# Side-chain swaps in a nanobody against a TetR-type protein

The starting design was a 119-residue nanobody modelled against an HTH tetR-type domain-containing protein. All structures and binding changes here were computed, not measured at the bench.

Target: MTSAPSRKKQPQRVRRQLLEVAARLSLEQGVAAVTLDAVSQAAGVSKGGLLHHFPNKLALLDALFDDLVARFDSALDEAMAGDDVEKGRFTRAYLGVCFALDAEAEAQGWQMLTIALLAEPHLKERWREWVARRSAQFAATDSSPSCLLARFAADGVWLSDLMRSHDIEAPTRAILLQKLNALSLE

Starting nanobody: EVQLVESGGGLVQAGGSLRLSCAASGFTSDIYPYYWYRQAPGKQRVVVASITNNGSTLYSNSVKGRFTISRDNAKNTVYLQMNSLKPEDTAVYYCARQVYFSRFYRWHWGQGTQVTVSS

Predicted complex (target, then binder):
């Protein structure tokens, strides 16, 4: 009887596991409850193993921010690649990613990001820098007041979904998306 | 595989009418809006009309009052009734739909149908 070959544990797999546990914990108990001890216990990883990847809470939060922003950028790029209409294309991509939050399992990461932005001044500055960079990048096609209004409304829908303040039903979401898409083309 | 197939384009004199159809297949839900876009020669593609699942419609100012969008959810078909056609309505007309796909909403386009309005 031959045993299955053992697989070497990869550091990036452990790092990803720790980030996923941290995101889940922040959603369930809030960002203030996310400590290195709590994450190591929830992930089943030793304190020394966790400290190898994240020497402090700020490093952990920075890594979570990096992961979420990279995924956000990836979704925006994919949405823009399928959109043949250059005027307002970034704005429509932004709308679509924001509106998708309520419909899928990835929502907890965005809830954590929102909470972290409110709680951590340096993450707020990193978000502000991301917004400034994207605004400059797409200024030729997406700098109109109508595009900006549409992106503000998308942020509002994101916040409403996070807080569950409006319980917007699918037919109403479709009407909102229809109207906001129209703004991106003014 | 999702598909949008337009039909009903052609040549018509100014003041005339045409009705475009777009047959949708392969979509798993009917809750998403349909759009009609058009692209005139040498110009960018622009929205003409849109309709949601529950019948809420929007029209560009250039076609309001002359064009009517409608949908038949049972047949997965959207229509554009074009009345009082003008030469400036000459364009390729595209059916489009934006639907949820994982982390974003994806655009799907038909191949287009030519409408030519002669004076």

Numbering runs sequentially along each chain, without an antibody scheme.

The nanobody's CDR2 loop lay against the target helix carrying Gln178, while its Tyr35 and Gln98 hydrogen-bonded to target Asn181. In CDR3, Phe104 and Tyr105 covered a largely nonpolar patch including target Ala75, Val97 and Phe99. The framework met the target's Asp84–Val85 loop. Each mutant was built on and compared with the best design so far, the incumbent.

## S50Q/S56L

S50Q/S56L was expected to weaken the complex greatly. Both CDR2 serines had hydrogen-bonded to target Gln178, and the mutant could not be placed reliably. Larger side chains may have crowded that glutamine, though neither swap was tested alone.

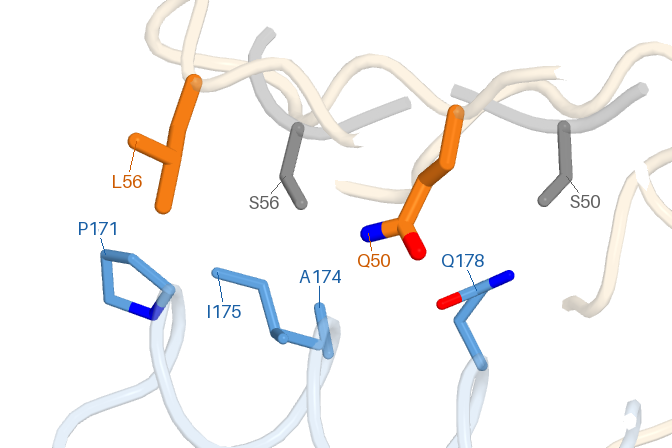
S50Q/S56L near target Ile175 and Gln178, with old side chains gray, new ones orange and target residues blue. Each close-up shows one of several predicted models, with close polar atoms joined by dashes; the discussion ignores those that don't recur across predictions.

## P33L/L58F

P33L/L58F appeared highly detrimental to predicted binding. In CDR1, Pro33 had grazed target Ala174, whereas leucine reached Leu177 and Gln178. In CDR2, Phe58 kept target Gln178 but traded Lys179 for Ala182. These contacts did not explain so large a drop.

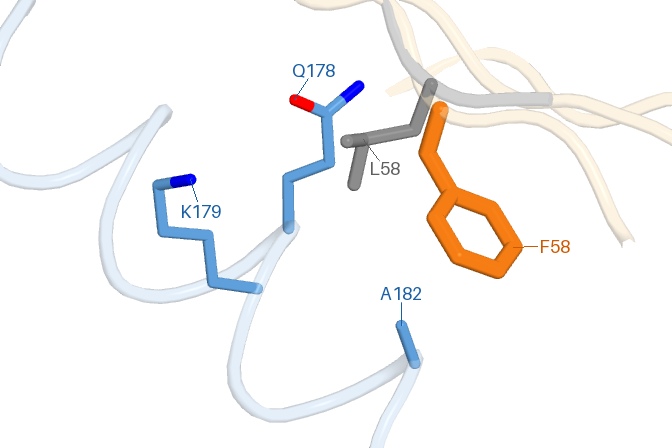
L58F beside target Gln178, Lys179 and Ala182.

## Q98Y/S102L

The computed verdict on Q98Y/S102L was strongly destabilizing. In CDR3, Gln98 had hydrogen-bonded to target Asn181, and Ser102 had brushed target Ala100 and Glu104. No dependable binding arrangement emerged, and the blame could not be divided.

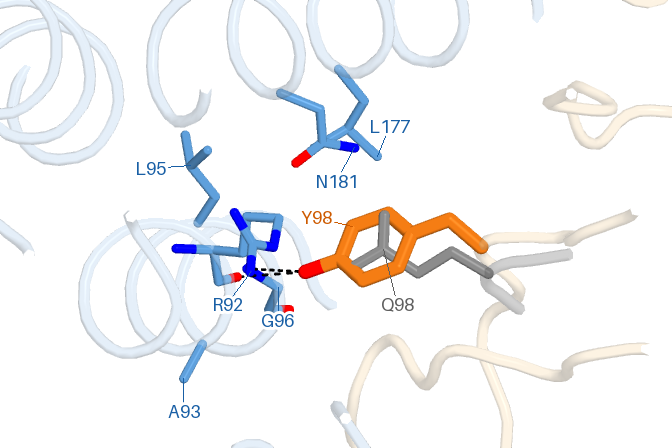
Q98Y among target Arg92, Leu177 and Asn181.

## T52L/S102W

With T52L/S102W, the target was predicted to be held far more weakly. CDR2's Thr52 had nestled against target Ala174, Ile175 and Gln178, and the mutant's placement was uncertain. Added bulk at either position could have been responsible.

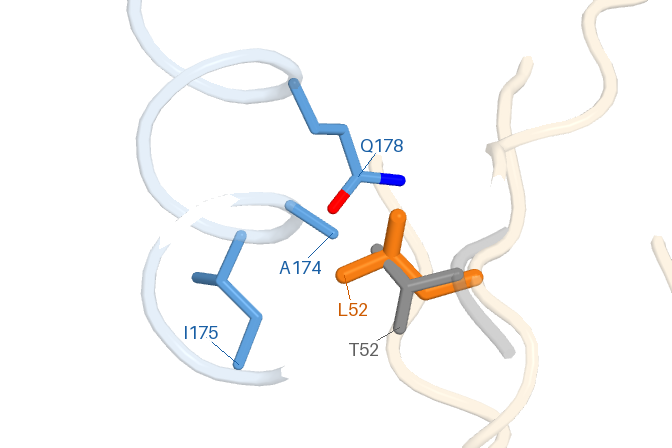
T52L beside target Ala174, Ile175 and Gln178.

## L58T

Against the incumbent, the modelled outcome for L58T was a large loss. The nanobody's Leu58 had rested on target Gln178 and Lys179, and this swap alone left no convincing complex. Shorter, more polar threonine probably could not cover the hydrocarbon stretches of those side chains.

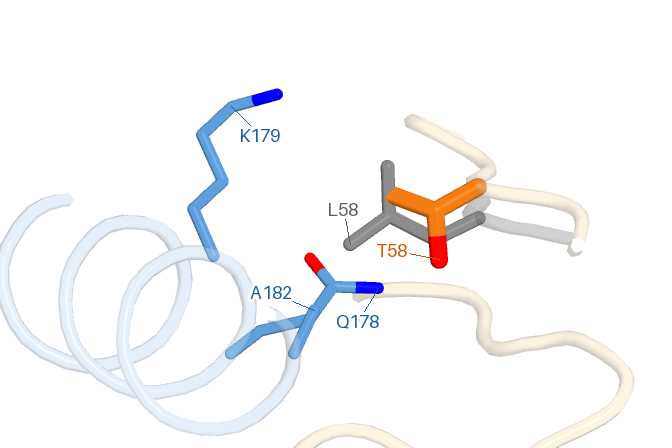
L58T near target Gln178, Lys179 and Ala182.

## P33I

P33I was expected to strengthen the complex, and this mutant became the incumbent. Where proline had only skimmed target Ala174, isoleucine pressed against Leu177 and Gln178, plausibly burying more nonpolar surface. The nanobody's Asn54 also reached target Pro171. Leu33 had made similar contacts, so that earlier loss may have come from L58F or from leucine's different shape.

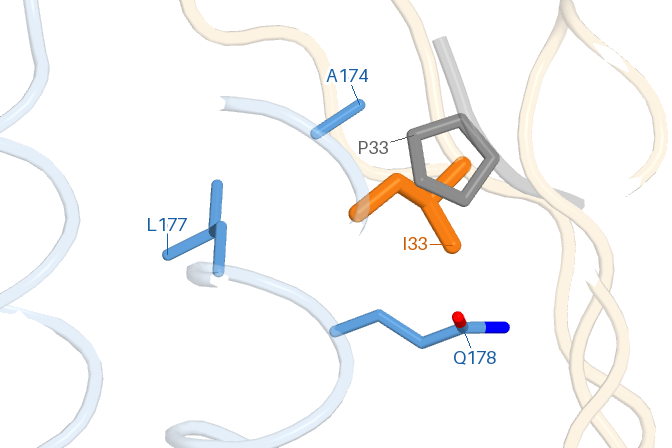
P33I beside target Ala174, Leu177 and Gln178.

## Y100K

Y100K appeared beneficial to predicted binding and was carried forward. In the incumbent, CDR3's Tyr100 had leaned on target Ala174 and Leu177, whereas lysine lay against target Ala100. The nanobody's Phe104 gained packing on target Glu78 and Ala79, and Tyr105 shifted from target Ala79 and Arg92 to Phe99. Flexible lysine may have let the loop settle better.

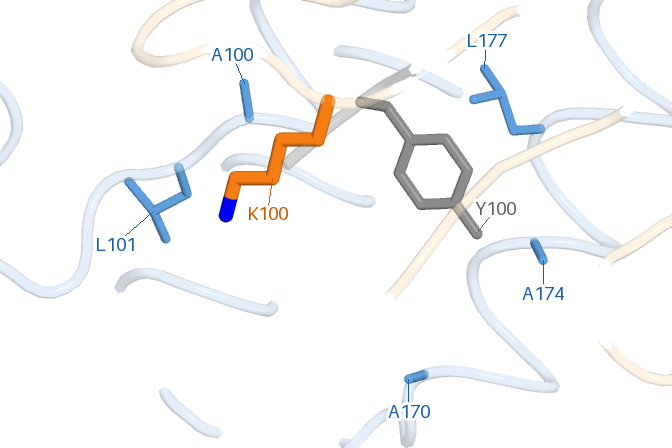
Y100K among target Ala100, Ala174 and Leu177.

## Y34D/F101G

For Y34D/F101G, the computed verdict was stabilizing, and both swaps joined the incumbent. CDR1 position 34 made no lasting target contact before or after. Neither had CDR3's Phe101, and glycine there only grazed target Ala100.

Nearby, however, the nanobody's Lys100 and Tyr105 gained hydrogen bonds to the target backbone at Ala100 and Gly96, respectively. Glycine's backbone freedom might account for this, but the two swaps were never separated.

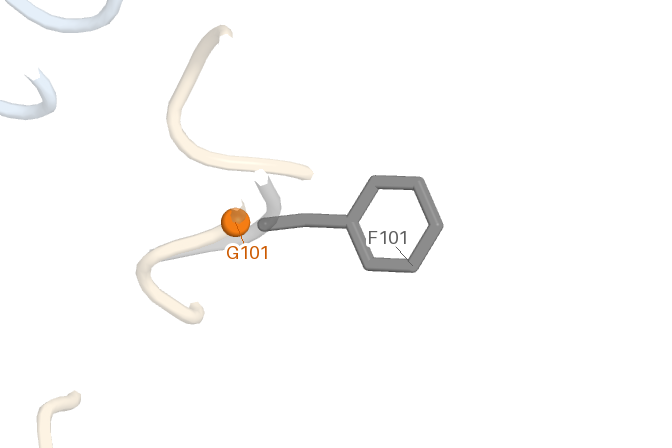
F101G, with no target residue close enough to draw.

## F104I

With F104I, the target was predicted to be held about as tightly, so the incumbent stayed. Isoleucine kept the ring's packing on target Ala75, Glu78 and Ala79 but lost Val97. A new salt bridge from nanobody Arg106 to target Glu78 may have compensated.

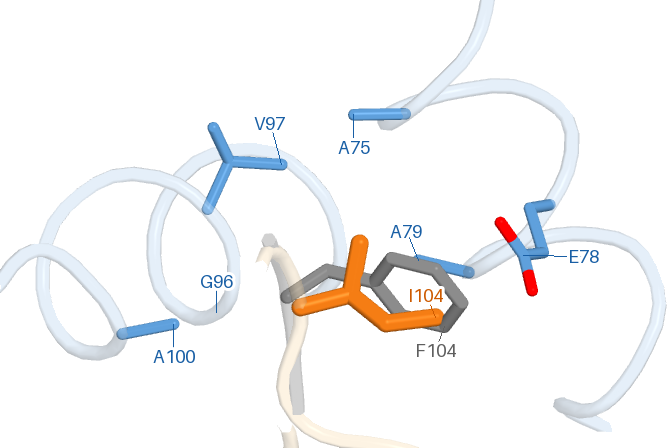
F104I near target Ala75, Glu78, Ala79 and Val97.

## I51P/Q98L

Relative to the incumbent, I51P/Q98L was a modelled loss. Leu98 gave up the hydrogen bond to target Asn181 for packing on Leu177. CDR2 position 51 still just brushed target Gln178, but neighboring Thr52 lost its packing on target Ala174 and Gln178. Proline may have distorted that strand, though either swap could have contributed.

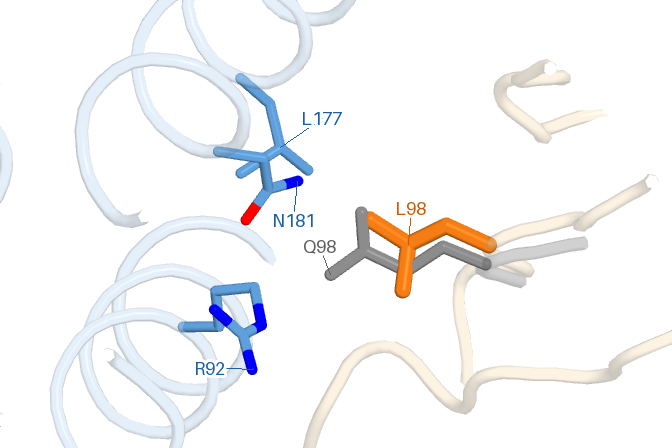
Q98L beside target Arg92, Leu177 and Asn181.

## L58I

L58I was expected to leave the complex essentially unchanged and was not kept. Isoleucine covered target Gln178 and Lys179 as leucine had. Set beside the threonine result, this suggested that the position needed enough nonpolar bulk, with branching less important.

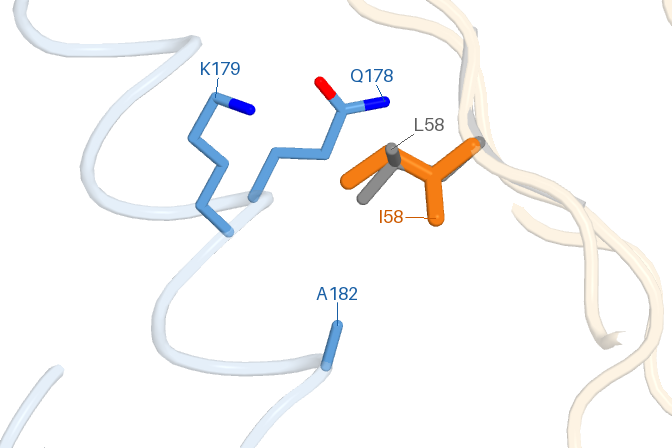
L58I near target Gln178, Lys179 and Ala182.

## K100I/S102F

K100I/S102F appeared detrimental to predicted binding. The incumbent's Lys100 had formed a salt bridge with target Asp102 as well as its hydrogen bond to the target backbone. Isoleucine could make neither and instead met target Phe99 and Leu177, while the nanobody's Phe102 made only glancing contacts. Losing the polar links was a plausible but unproven cause.

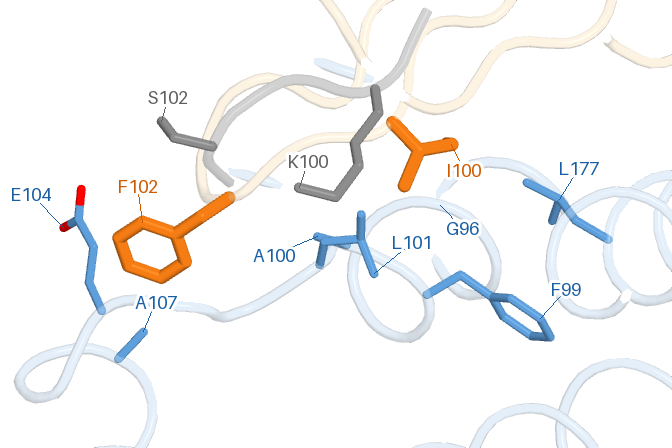
K100I/S102F among target Phe99, Ala100, Glu104 and Leu177.

## S102T

The computed verdict on S102T was neutral, and serine stayed. Threonine remained on the fringe, lightly touching target Ala100 and now Glu104. The nanobody's Lys100 lost its hydrogen bond to the target backbone while Arg103 gained packing on target Ala75, perhaps an even trade.

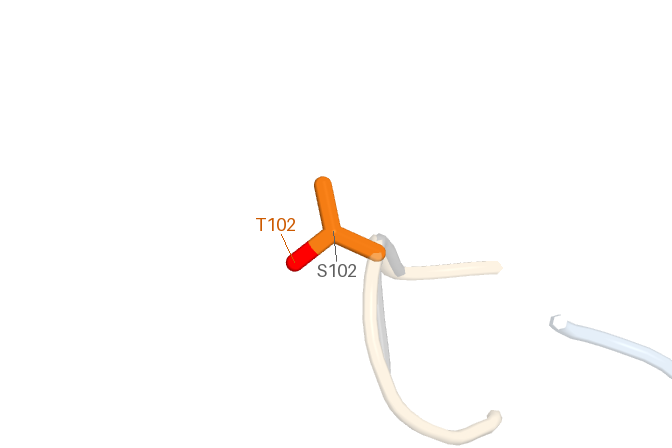
S102T, with no target residue near enough to show.

## R103E

With R103E, the predicted grip on the target was about the same, and the incumbent stood. CDR3's Arg103 had formed a salt bridge with target Glu78. Glutamate paired with target Arg71 instead, while nanobody Arg106 took over Glu78. Having both charges within reach probably made the reversal tolerable.

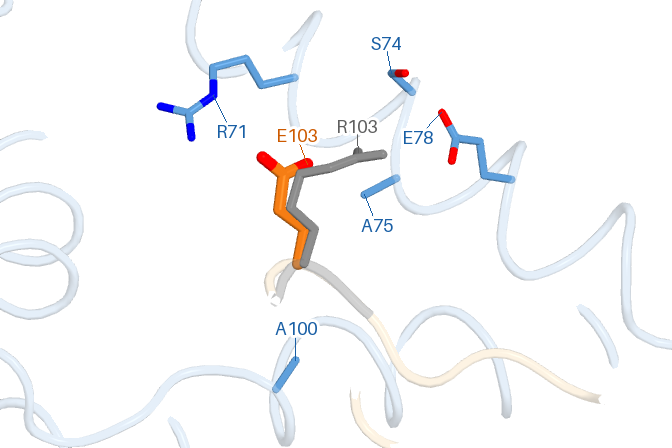
R103E near target Arg71 and Glu78.

## Q98W

Compared with the incumbent, Q98W was a wash in the predictions and was not adopted. Tryptophan exchanged the hydrogen bond to target Asn181 for packing against Arg92, Leu177 and Asn181. Neither bulk nor loss of that bond therefore seemed enough to explain the earlier setbacks involving position 98.

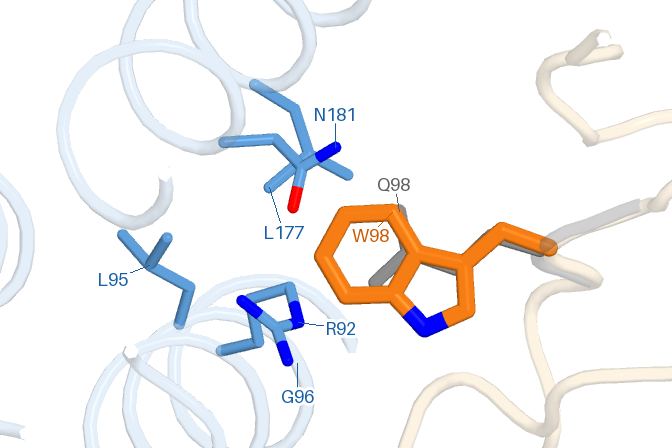
Q98W among target Arg92, Leu177 and Asn181.

## G101P

G101P was expected to weaken the complex, so glycine remained. Proline lost the faint touch on target Ala100. Further along CDR3, Arg103 lost its salt bridge to target Glu78, and Trp107 its hydrogen bond to target Asp83. Proline's restricted backbone may have reshaped the loop.

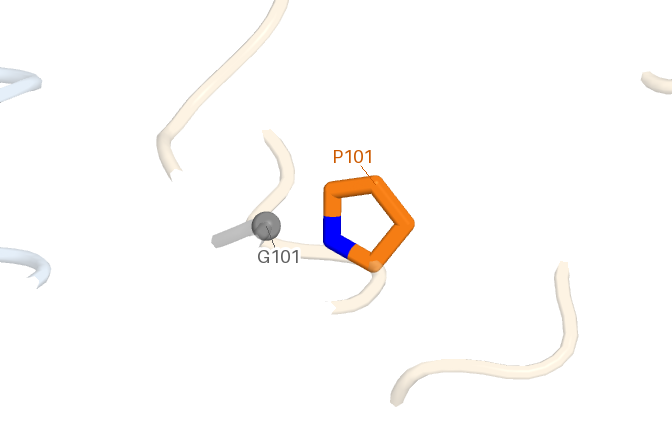
G101P, with no target residue within drawing distance.

## The top-ranked design: P33I/Y34D/Y100K/F101G

The last incumbent ranked far above the start in predicted binding, with a confidently modelled interface.

Final nanobody: EVQLVESGGGLVQAGGSLRLSCAASGFTSDIYIDYWYRQAPGKQRVVVASITNNGSTLYSNSVKGRFTISRDNAKNTVYLQMNSLKPEDTAVYYCARQVKGSRFYRWHWGQGTQVTVSS

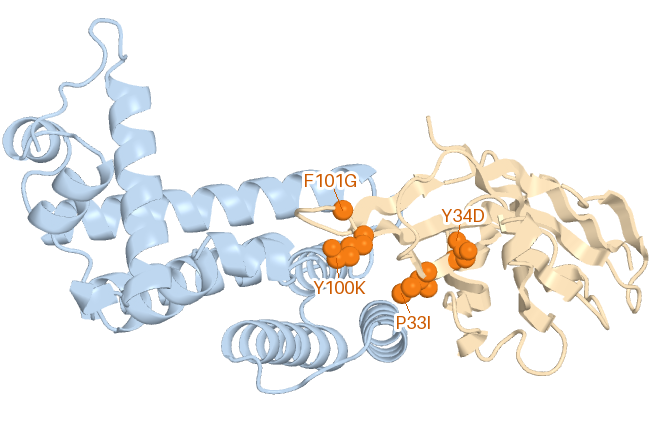
The whole final complex, with the target pale blue, the nanobody pale orange and side chains that differ from the start as orange spheres.

## What this target wants from a binder

Along the target helix bearing Gln178, the predictions favored small polar side chains at nanobody positions 50, 52 and 56, flanked by isoleucine at 33 and leucine or isoleucine at 58. Near target Asn181, Tyr35 supplied a hydrogen bond, and position 98 accepted glutamine or tryptophan.

In CDR3, they favored lysine at 100, within reach of target Asp102, and glycine at 101, which arrived together with Asp34. Tyr105 and either phenylalanine or isoleucine at 104 covered the nonpolar patch, while 103 tolerated either charge. The nanobody's Tyr37, Arg45, Trp107 and Trp109 engaged the target's Asp83–Val85 loop but were never varied.

The clearest things to avoid were threonine at 58 and proline at 101. The predictions also disfavored bulkier residues at 50, 52 and 56, large hydrophobes at 102, proline at 51, phenylalanine at 58 and isoleucine at 100, though each was seen only alongside another swap.